# Mutating a helical minibinder against CheD

The target is the bacterial protein CheD, a probable chemoreceptor glutamine deamidase: MTAVTAEARRVSVGIGQLAVSRDPNDILVAYGLGSCVGISCYDPEAKVAALAHILLPSSDGKRVDDREPARFADTGVDLLLQRLIESGAVKRRLVVKVAGGAAVLGAANAEKFKIGVRNAEAITERLKHHGIRVVAADLGGTKGRTMEVHVATGKTFVRTAASQASEL

The starting design is a minibinder of 69 residues: SAEEELLNELRGIIKEFIDLMRGVEDEDLLKEMAEIFLAYYKPQFLPKQYRVLERRFRRAYRREFGGDF

Backbone model:
């Protein structure tokens, strides 16, 4: 018996973190995506969902801090896939969606801090390297976002500040 | 609740700034970027929500960088 009674558990996925869940009571949430990018994944056959909260586009070969294993797009995407497969997901079945990558931190340093665009590009390229297509995206622009993945349904929702969530 | 969702969102955007600017030693740059951060988010929140963001951000900034702006 795996029926959800009426209360979902919201699990915060912080900056540099990732979570993988098979628990239909879970909603995985990446709060406050400015230039960060959230990556949601769902295997509809295995009923496994995941969410990663990426801060920076590249590790540049540096050692990744175990406390923030998803901090960088390159190593974070790799780890996300590894964790999904370990949980019974199959790469070719994954439904992958992304959100975030807004232009934050102003005109004075906009060129030096195009982190949002660089994150979006790095994540897209790393997923392409693995042969994975992004099926929906809500990237760029000037507004912060919150992304959530409902494990029970595999659906991803995105909202901006003060707006209602809509399915991505 | 709506209040808890707001606080989680504020915590996320504040932490993003702190993590991106950690280790930056140029105090004038830090202050400039902090002012830009607040200006960027101000129109995205209701006035009373923005006052919460500003208060929490200034506190987090002081804790991490040792000064005010």
């Amino acid at each position: 018996m795996t029926a959800v009674t009426a209360e979902a558990r919201r699990v915060s996925v912080g900056i540099g973190q990732l979570a993988v869940s098979r628990d239909p009571n879970d909603i995985l949430v990446a709060y406050g995506l400015g230039s960060c990018v959230g990556i949601s994944c769902y295997d509809p056959e295995a009923k496994v969902a995941a969410l990663a909260h990426i801060l920076l586009p590249s590790s540049d070969g540096k050692r990744v801090d175990d406390r923030e294993p998803a901090r960088f797009a390159d190593t974070g995407v790799d780890l996300l896939l590894q964790r999904l497969i370990e949980s019974g997901a199959v790469k070719r079945r994954l439904v992958v969606k992304v959100a975030g990558g807004a232009a934050v931190l102003g005109a004075a340093n906009a060129e030096k801090f195009k982190i949002g665009v660089r994150n979006a590009e790095a994540i897209t390229e790393r997923l392409k390297h693995h042969g994975i297509r992004v099926v929906a995206a809500d990237l760029g622009g000037t507004k912060g976002r919150t992304m959530e993945v409902h494990v029970a349904t595999g659906k991803t929702f995105v909202r901006t500040a003060a707006s209602q969530a809509s399915e991505l | 609740s709506a209040e808890e969702e707001l606080l989680n969102e504020l915590r996320g955007i504040i932490k993003e700034f702190i993590d991106l600017m950690r280790g930056v030693e140029d105090e004038d740059l830090l202050k400039e970027m902090a002012e830009i951060f607040l200006a960027y988010y101000k129109p995205q929140f209701l006035p009373k929500q923005y006052r919460v963001l500003e208060r929490r951000f200034r506190r987090a900034y002081r804790r991490e960088f040792g000064g005010d702006f």

The site on CheD consists mostly of loops, and the binder lays two helices across it. Helix 1 runs from the target's R10 and R159, past Y31 and the G32 to C36 loop, towards L55 and E68. Helix 2 meets a hydrophobic patch formed by the target's V104, L105 and F113, and reaches the backbone of its T142 to G144 loop.

No experiment stands behind the structures or binding outcomes here; all are computed predictions. Each step makes one mutation in the incumbent, the best design so far, which at first is the starting sequence.

## Step 1: E32L

With E32L, predicted binding weakens. The binder's E32, on helix 2, only grazes the target's A108, so it has little direct contact to lose. The leucine variant cannot be placed reliably on CheD, and the contacts leave the decline unexplained.

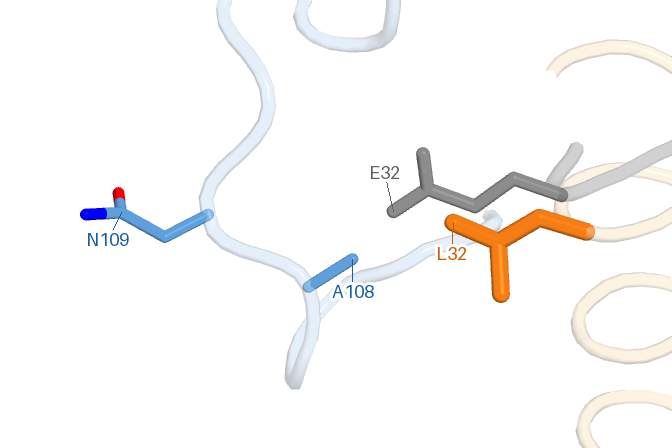
E32L beside the target's A108 and N109, with the old side chain in gray, the new one in orange and target residues in blue. Dashes in these pictures mark polar contacts in a single prediction; some don't hold up in repeat predictions, and the text doesn't count them.

## Step 2: E32V

Grafting E32V onto the incumbent loosens its modelled grip, again without a trustworthy pose. Valine is a poor helix former, but leucine is a good one and also loses ground. A likelier shared cause is that this peripheral position prefers a charged or polar side chain. E32 stays.

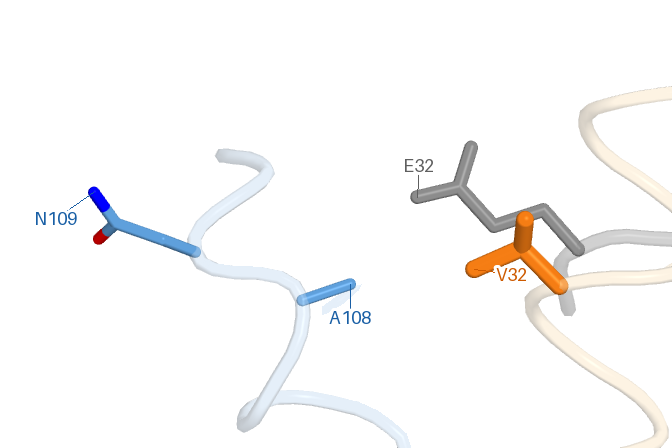
E32V with the target's A108 and N109.

## Step 3: E16W

In the E16W variant, predicted recognition of CheD is poorer. The binder's E16, on helix 1, nestles against the target's G34, S35 and C36, hydrogen bonding to the backbone of G34 and S35 and to the S35 side chain. A carboxylate suits such a cluster of donors. Tryptophan is much larger and cannot accept those bonds, which may be why no convincing complex emerges.

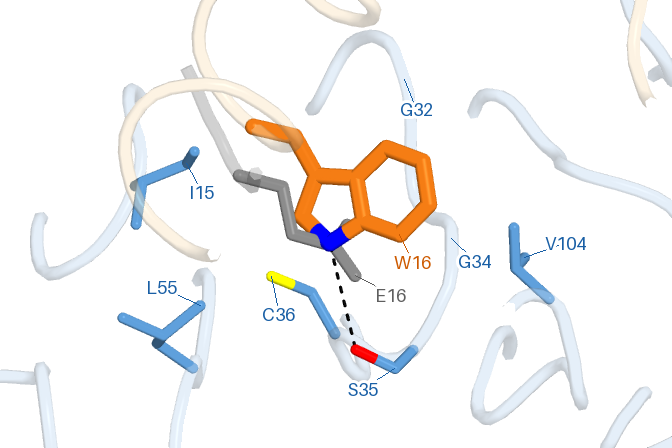
E16W at the target's G34, S35 and C36, with I15, L55 and V104 also drawn.

## Step 4: E5L

With E5L, computed binding weakens sharply. Near the start of helix 1, the binder's E5 forms salt bridges with the target's R10 and R159, hydrogen bonds to Y31, and lies against R10 and Y31. Leucine has comparable bulk but can supply none of the polar interactions, and the variant's placement becomes uncertain.

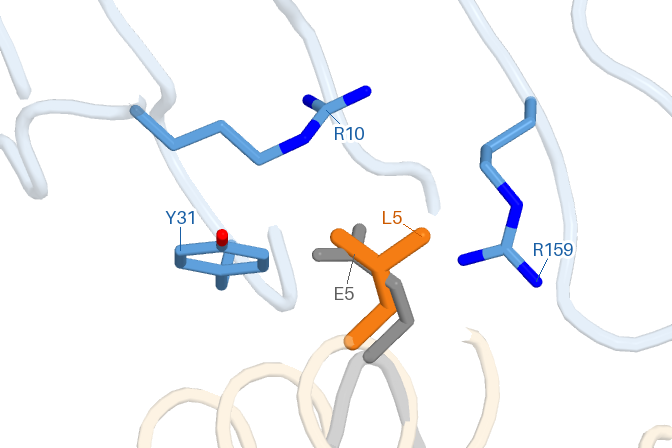
E5L among the target's R10, Y31 and R159.

## Step 5: E5Q

Putting E5Q into the incumbent loosens its predicted grip, though less severely than leucine does. Glutamine keeps the shape of glutamate and can still hydrogen bond, but has no charge to pair with the target's arginines. There is no dependable pose to inspect, but the comparison suggests that the charge itself matters.

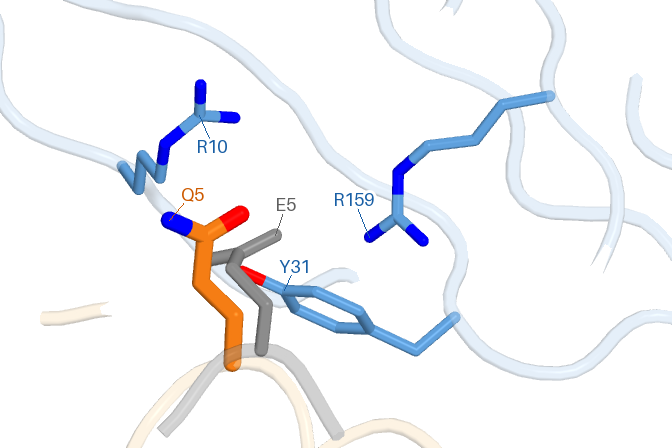
E5Q with the target's R10, R159 and Y31.

## Step 6: E16R

In the E16R variant, modelled recognition is far poorer, and the binding mode is unresolved. Arginine brings a long, positive hydrogen bond donor to a target loop that was donating bonds to glutamate. Taken with the tryptophan result, this points to a need for a compact acceptor at binder position 16.

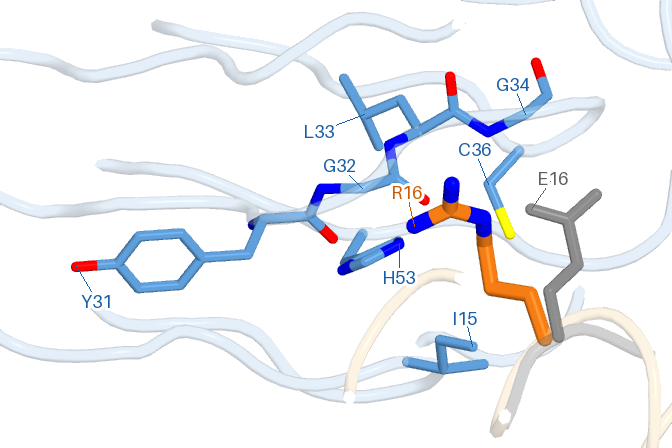
E16R laid onto the incumbent's pose, near the target's Y31 to G34, C36 and H53.

## Step 7: N8W

With N8W, predicted binding holds about steady. The binder's N8, on helix 1, rests on the target's Y31. Tryptophan keeps that contact and extends to the target's S12, while the binder's L29 picks up the target's F113 elsewhere. There seems to be room for a large ring, but the added contact brings no clear benefit, so N8 is retained.

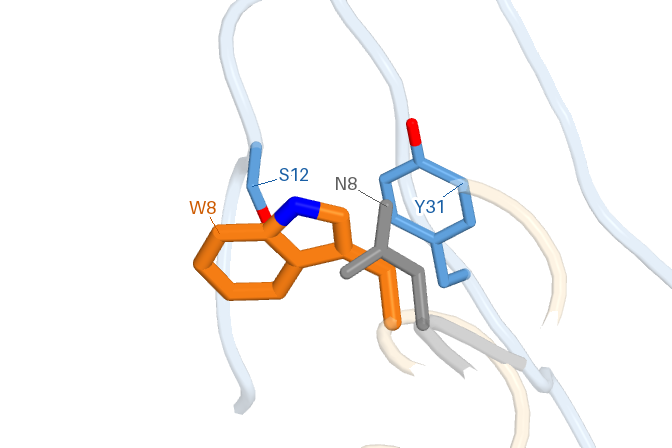
N8W beside the target's S12 and Y31.

## Step 8: L20F

Grafting L20F onto the incumbent greatly loosens its computed grip. The binder's L20, on helix 1, sits against the target's L55 and I115, an aliphatic side chain on an aliphatic surface. Phenylalanine is also hydrophobic, so shape is the probable difficulty: a rigid, flat ring may not fit where leucine does. The variant's pose is too doubtful to confirm a clash.

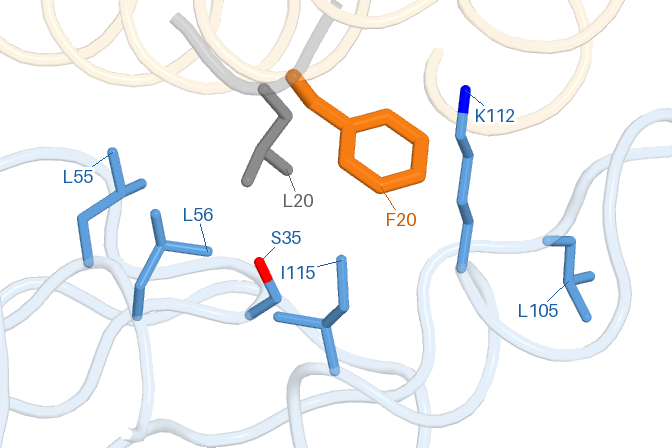
L20F with target residues including L55, L56, L105 and I115.

## Step 9: Y41H

In the Y41H variant, recognition is predicted to be poorer. The binder's Y41, on helix 2, makes only glancing contact with the target's G34 and V104, and the histidine variant has no well-defined placement. The smaller, more polar ring might support the binder's own packing less well, but the interface contacts do not settle the matter.

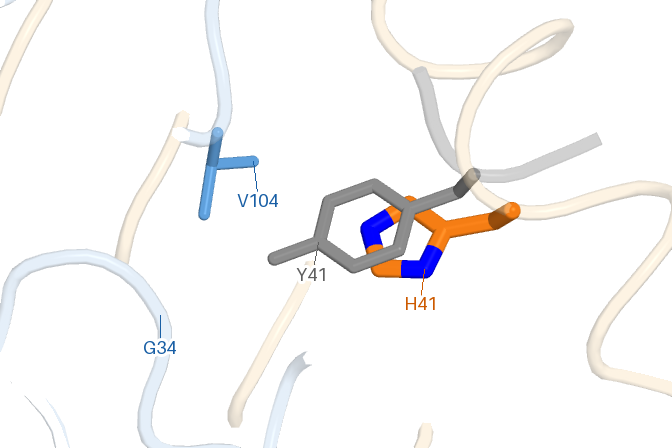
Y41H near the target's G34 and V104.

## Step 10: Q44F

With Q44F, modelled binding falls steeply. The binder's Q44, at the end of helix 2, hydrogen bonds to the backbone of the target's T142 and G144. A phenyl ring cannot satisfy those polar groups and could shield them from water, a plausible reason why this variant lacks a reliable pose.

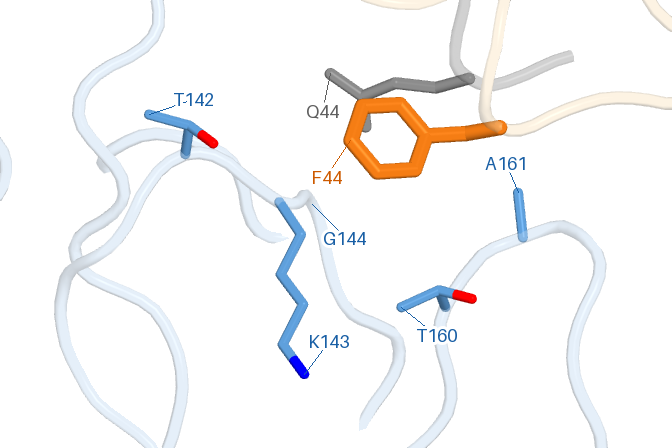
Q44F beside the target's T142, K143 and G144, with T160 and A161.

## Step 11: E5K

Introducing E5K loosens the incumbent's predicted grip severely and leaves its position on CheD in doubt. Lysine puts a positive charge where glutamate paired with the target's R10 and R159, presumably turning attraction into repulsion. Hydrophobic, neutral polar and basic replacements all fall short of the acid, and the starting design remains the incumbent.

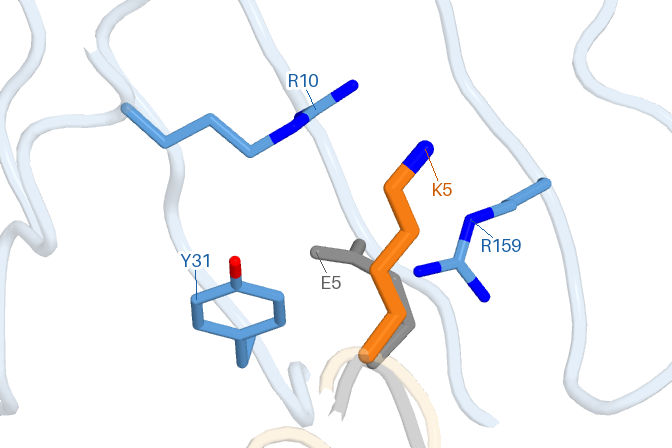
E5K with the target's R10, Y31 and R159.

## Step 12: G12A

In the G12A variant, predicted recognition is far better. The binder's G12, in the middle of helix 1, only brushes the target's I15, Y31 and G32, whereas alanine settles against Y31. The methyl group probably fills a small gap. Alanine also favors a helix much more than glycine does, so it may steady the segment bearing the binder's E5 and E16. G12A is carried forward as the incumbent.

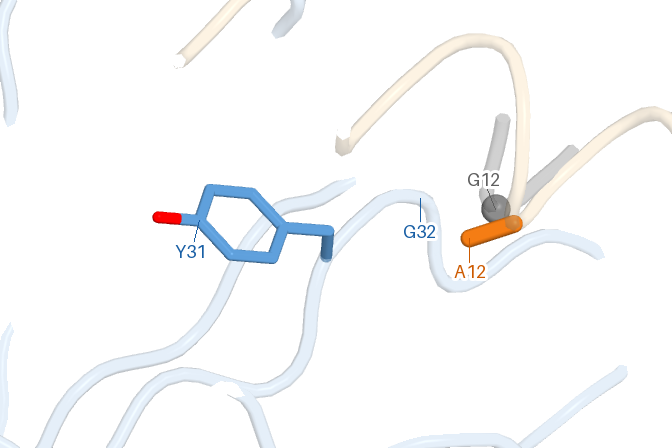
G12A next to the target's Y31 and G32.

## Step 13: L29I

With L29I, computed binding weakens markedly. Neither leucine nor isoleucine at this helix 2 position keeps a consistent contact with CheD, although the binder's M33, a turn away, loses its packing against the target's L105. The effect looks indirect. Isoleucine branches close to the backbone and may disturb the helix or its seating, but the contacts alone do not explain so large a drop.

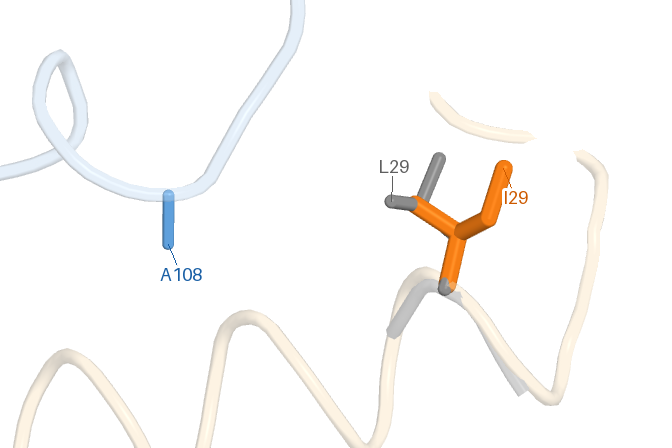
L29I with the target's A108.

## Step 14: K15H

Grafting K15H onto the incumbent loosens its expected grip. On helix 1, the binder's K15 lies against the target's I15 and forms a salt bridge with E68. Histidine keeps the packing but, being shorter and mostly neutral, loses the bridge. The binder's E16 gains a hydrogen bond to the backbone of the target's C36, apparently too little to compensate, and K15 stays.

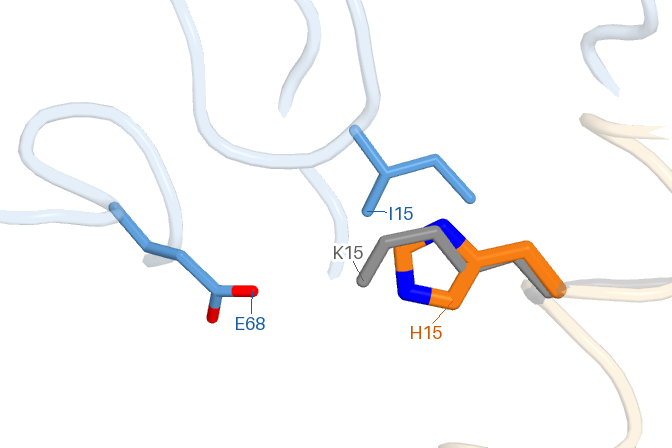
K15H beside the target's I15 and E68.

## Step 15: D19W

In the D19W variant, modelled recognition is much poorer. The binder's D19, on helix 1, sits close to the like charge of the target's E68, but in the incumbent it also forms a salt bridge with the target's R71. Tryptophan removes both interactions and leans on the target's L55 and E68. Losing the bridge and pushing a bulky ring into a charged area seem to cost more than the relief from repulsion is worth.

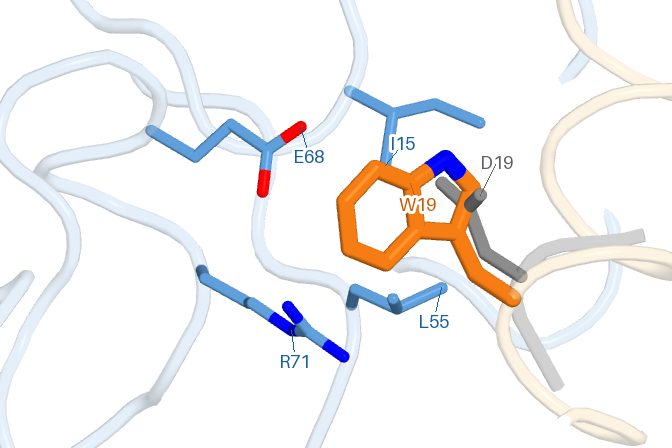
D19W among the target's I15, L55, E68 and R71.

## Step 16: M33L

With M33L, predicted binding improves. In the incumbent, M33 on helix 2 touches the target's L105; leucine meets the target's F113 instead. Elsewhere, the binder's E16 and Y40 gain hydrogen bonds to the target backbone at C36 and K143 respectively, while its D19 loses the bridge to R71.

Leucine is less flexible than methionine and may seat the helix better on this hydrophobic patch, though the benefit could be spread across these adjustments. The incumbent becomes G12A+M33L.

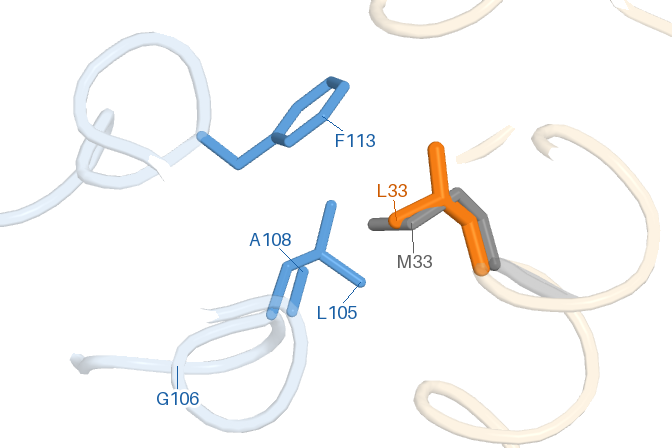
M33L with the target's L105, G106, A108 and F113.

## Step 17: Y40F

Adding Y40F to the incumbent tightens its predicted grip. The binder's Y40, on helix 2, lies against the target's V104, T142 and K143 and hydrogen bonds to the backbone of T142, K143 and G144. Phenylalanine gives up those bonds, keeps the packing and adds the target's A103. The binder's F37 now meets the target's V104 and its Q44 meets K143, while its M21 loses touch with F113.

A partly buried hydroxyl must repay the cost of leaving water, and these bonds may not have done so. Without it, the ring can probably settle more snugly. Y40F is kept.

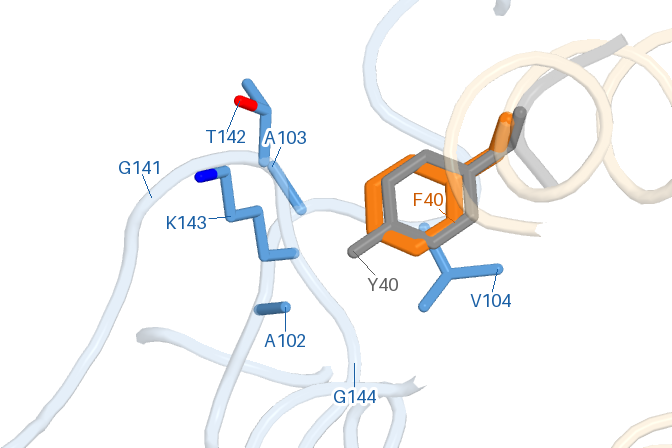
Y40F between the target's A102 to V104 and G141 to G144 loops.

## G12A+M33L+Y40F

The best design of the series is G12A+M33L+Y40F, which ranks far above the start in predicted binding and has a confidently modelled interface. Its sequence is: SAEEELLNELRAIIKEFIDLMRGVEDEDLLKELAEIFLAFYKPQFLPKQYRVLERRFRRAYRREFGGDF

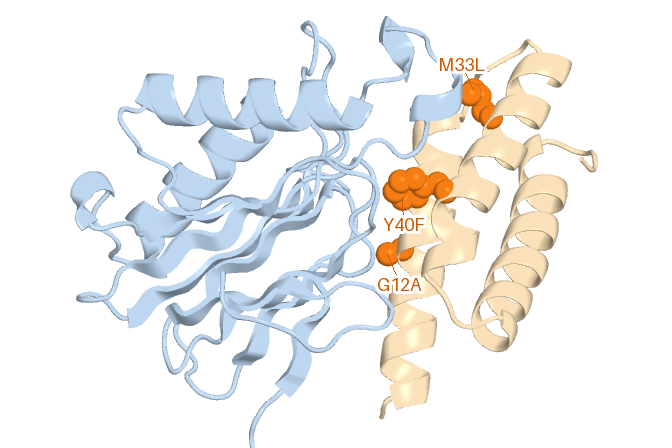
The whole complex, with CheD in pale blue, the binder in pale orange and the side chains of binder residues A12, L33 and F40 as orange spheres.

## What CheD wants from a binder

Along helix 1, the predictions favor well-matched polar anchors. Binder position 5 needs an acid for the target's R10 and R159, position 16 a glutamate for its G34 to C36 loop, and position 15 a lysine that reaches its E68. Among these anchors, alanine at 12 suits the target's Y31 far better than glycine does, and leucine at 20 fits its L55, L56 and I115. Position 8 tolerates tryptophan without clear gain.

Along helix 2, they favor hydrophobic packing: leucine at 33 against the target's L105 and F113, and phenylalanine at 40 between its V104 and T142 loops. The binder's L29, I36 and F37 extend that surface in the final model, and glutamine at 44 supplies hydrogen bonds to the target backbone at T142 and G144.

The predictions argue against neutralizing or reversing the charged anchors, and against large aromatic rings at binder positions 16, 19, 20 and 44. They also disfavor isoleucine at 29, leucine or valine at 32 and histidine at 41, so a residue that makes little contact with CheD should not be assumed free to change.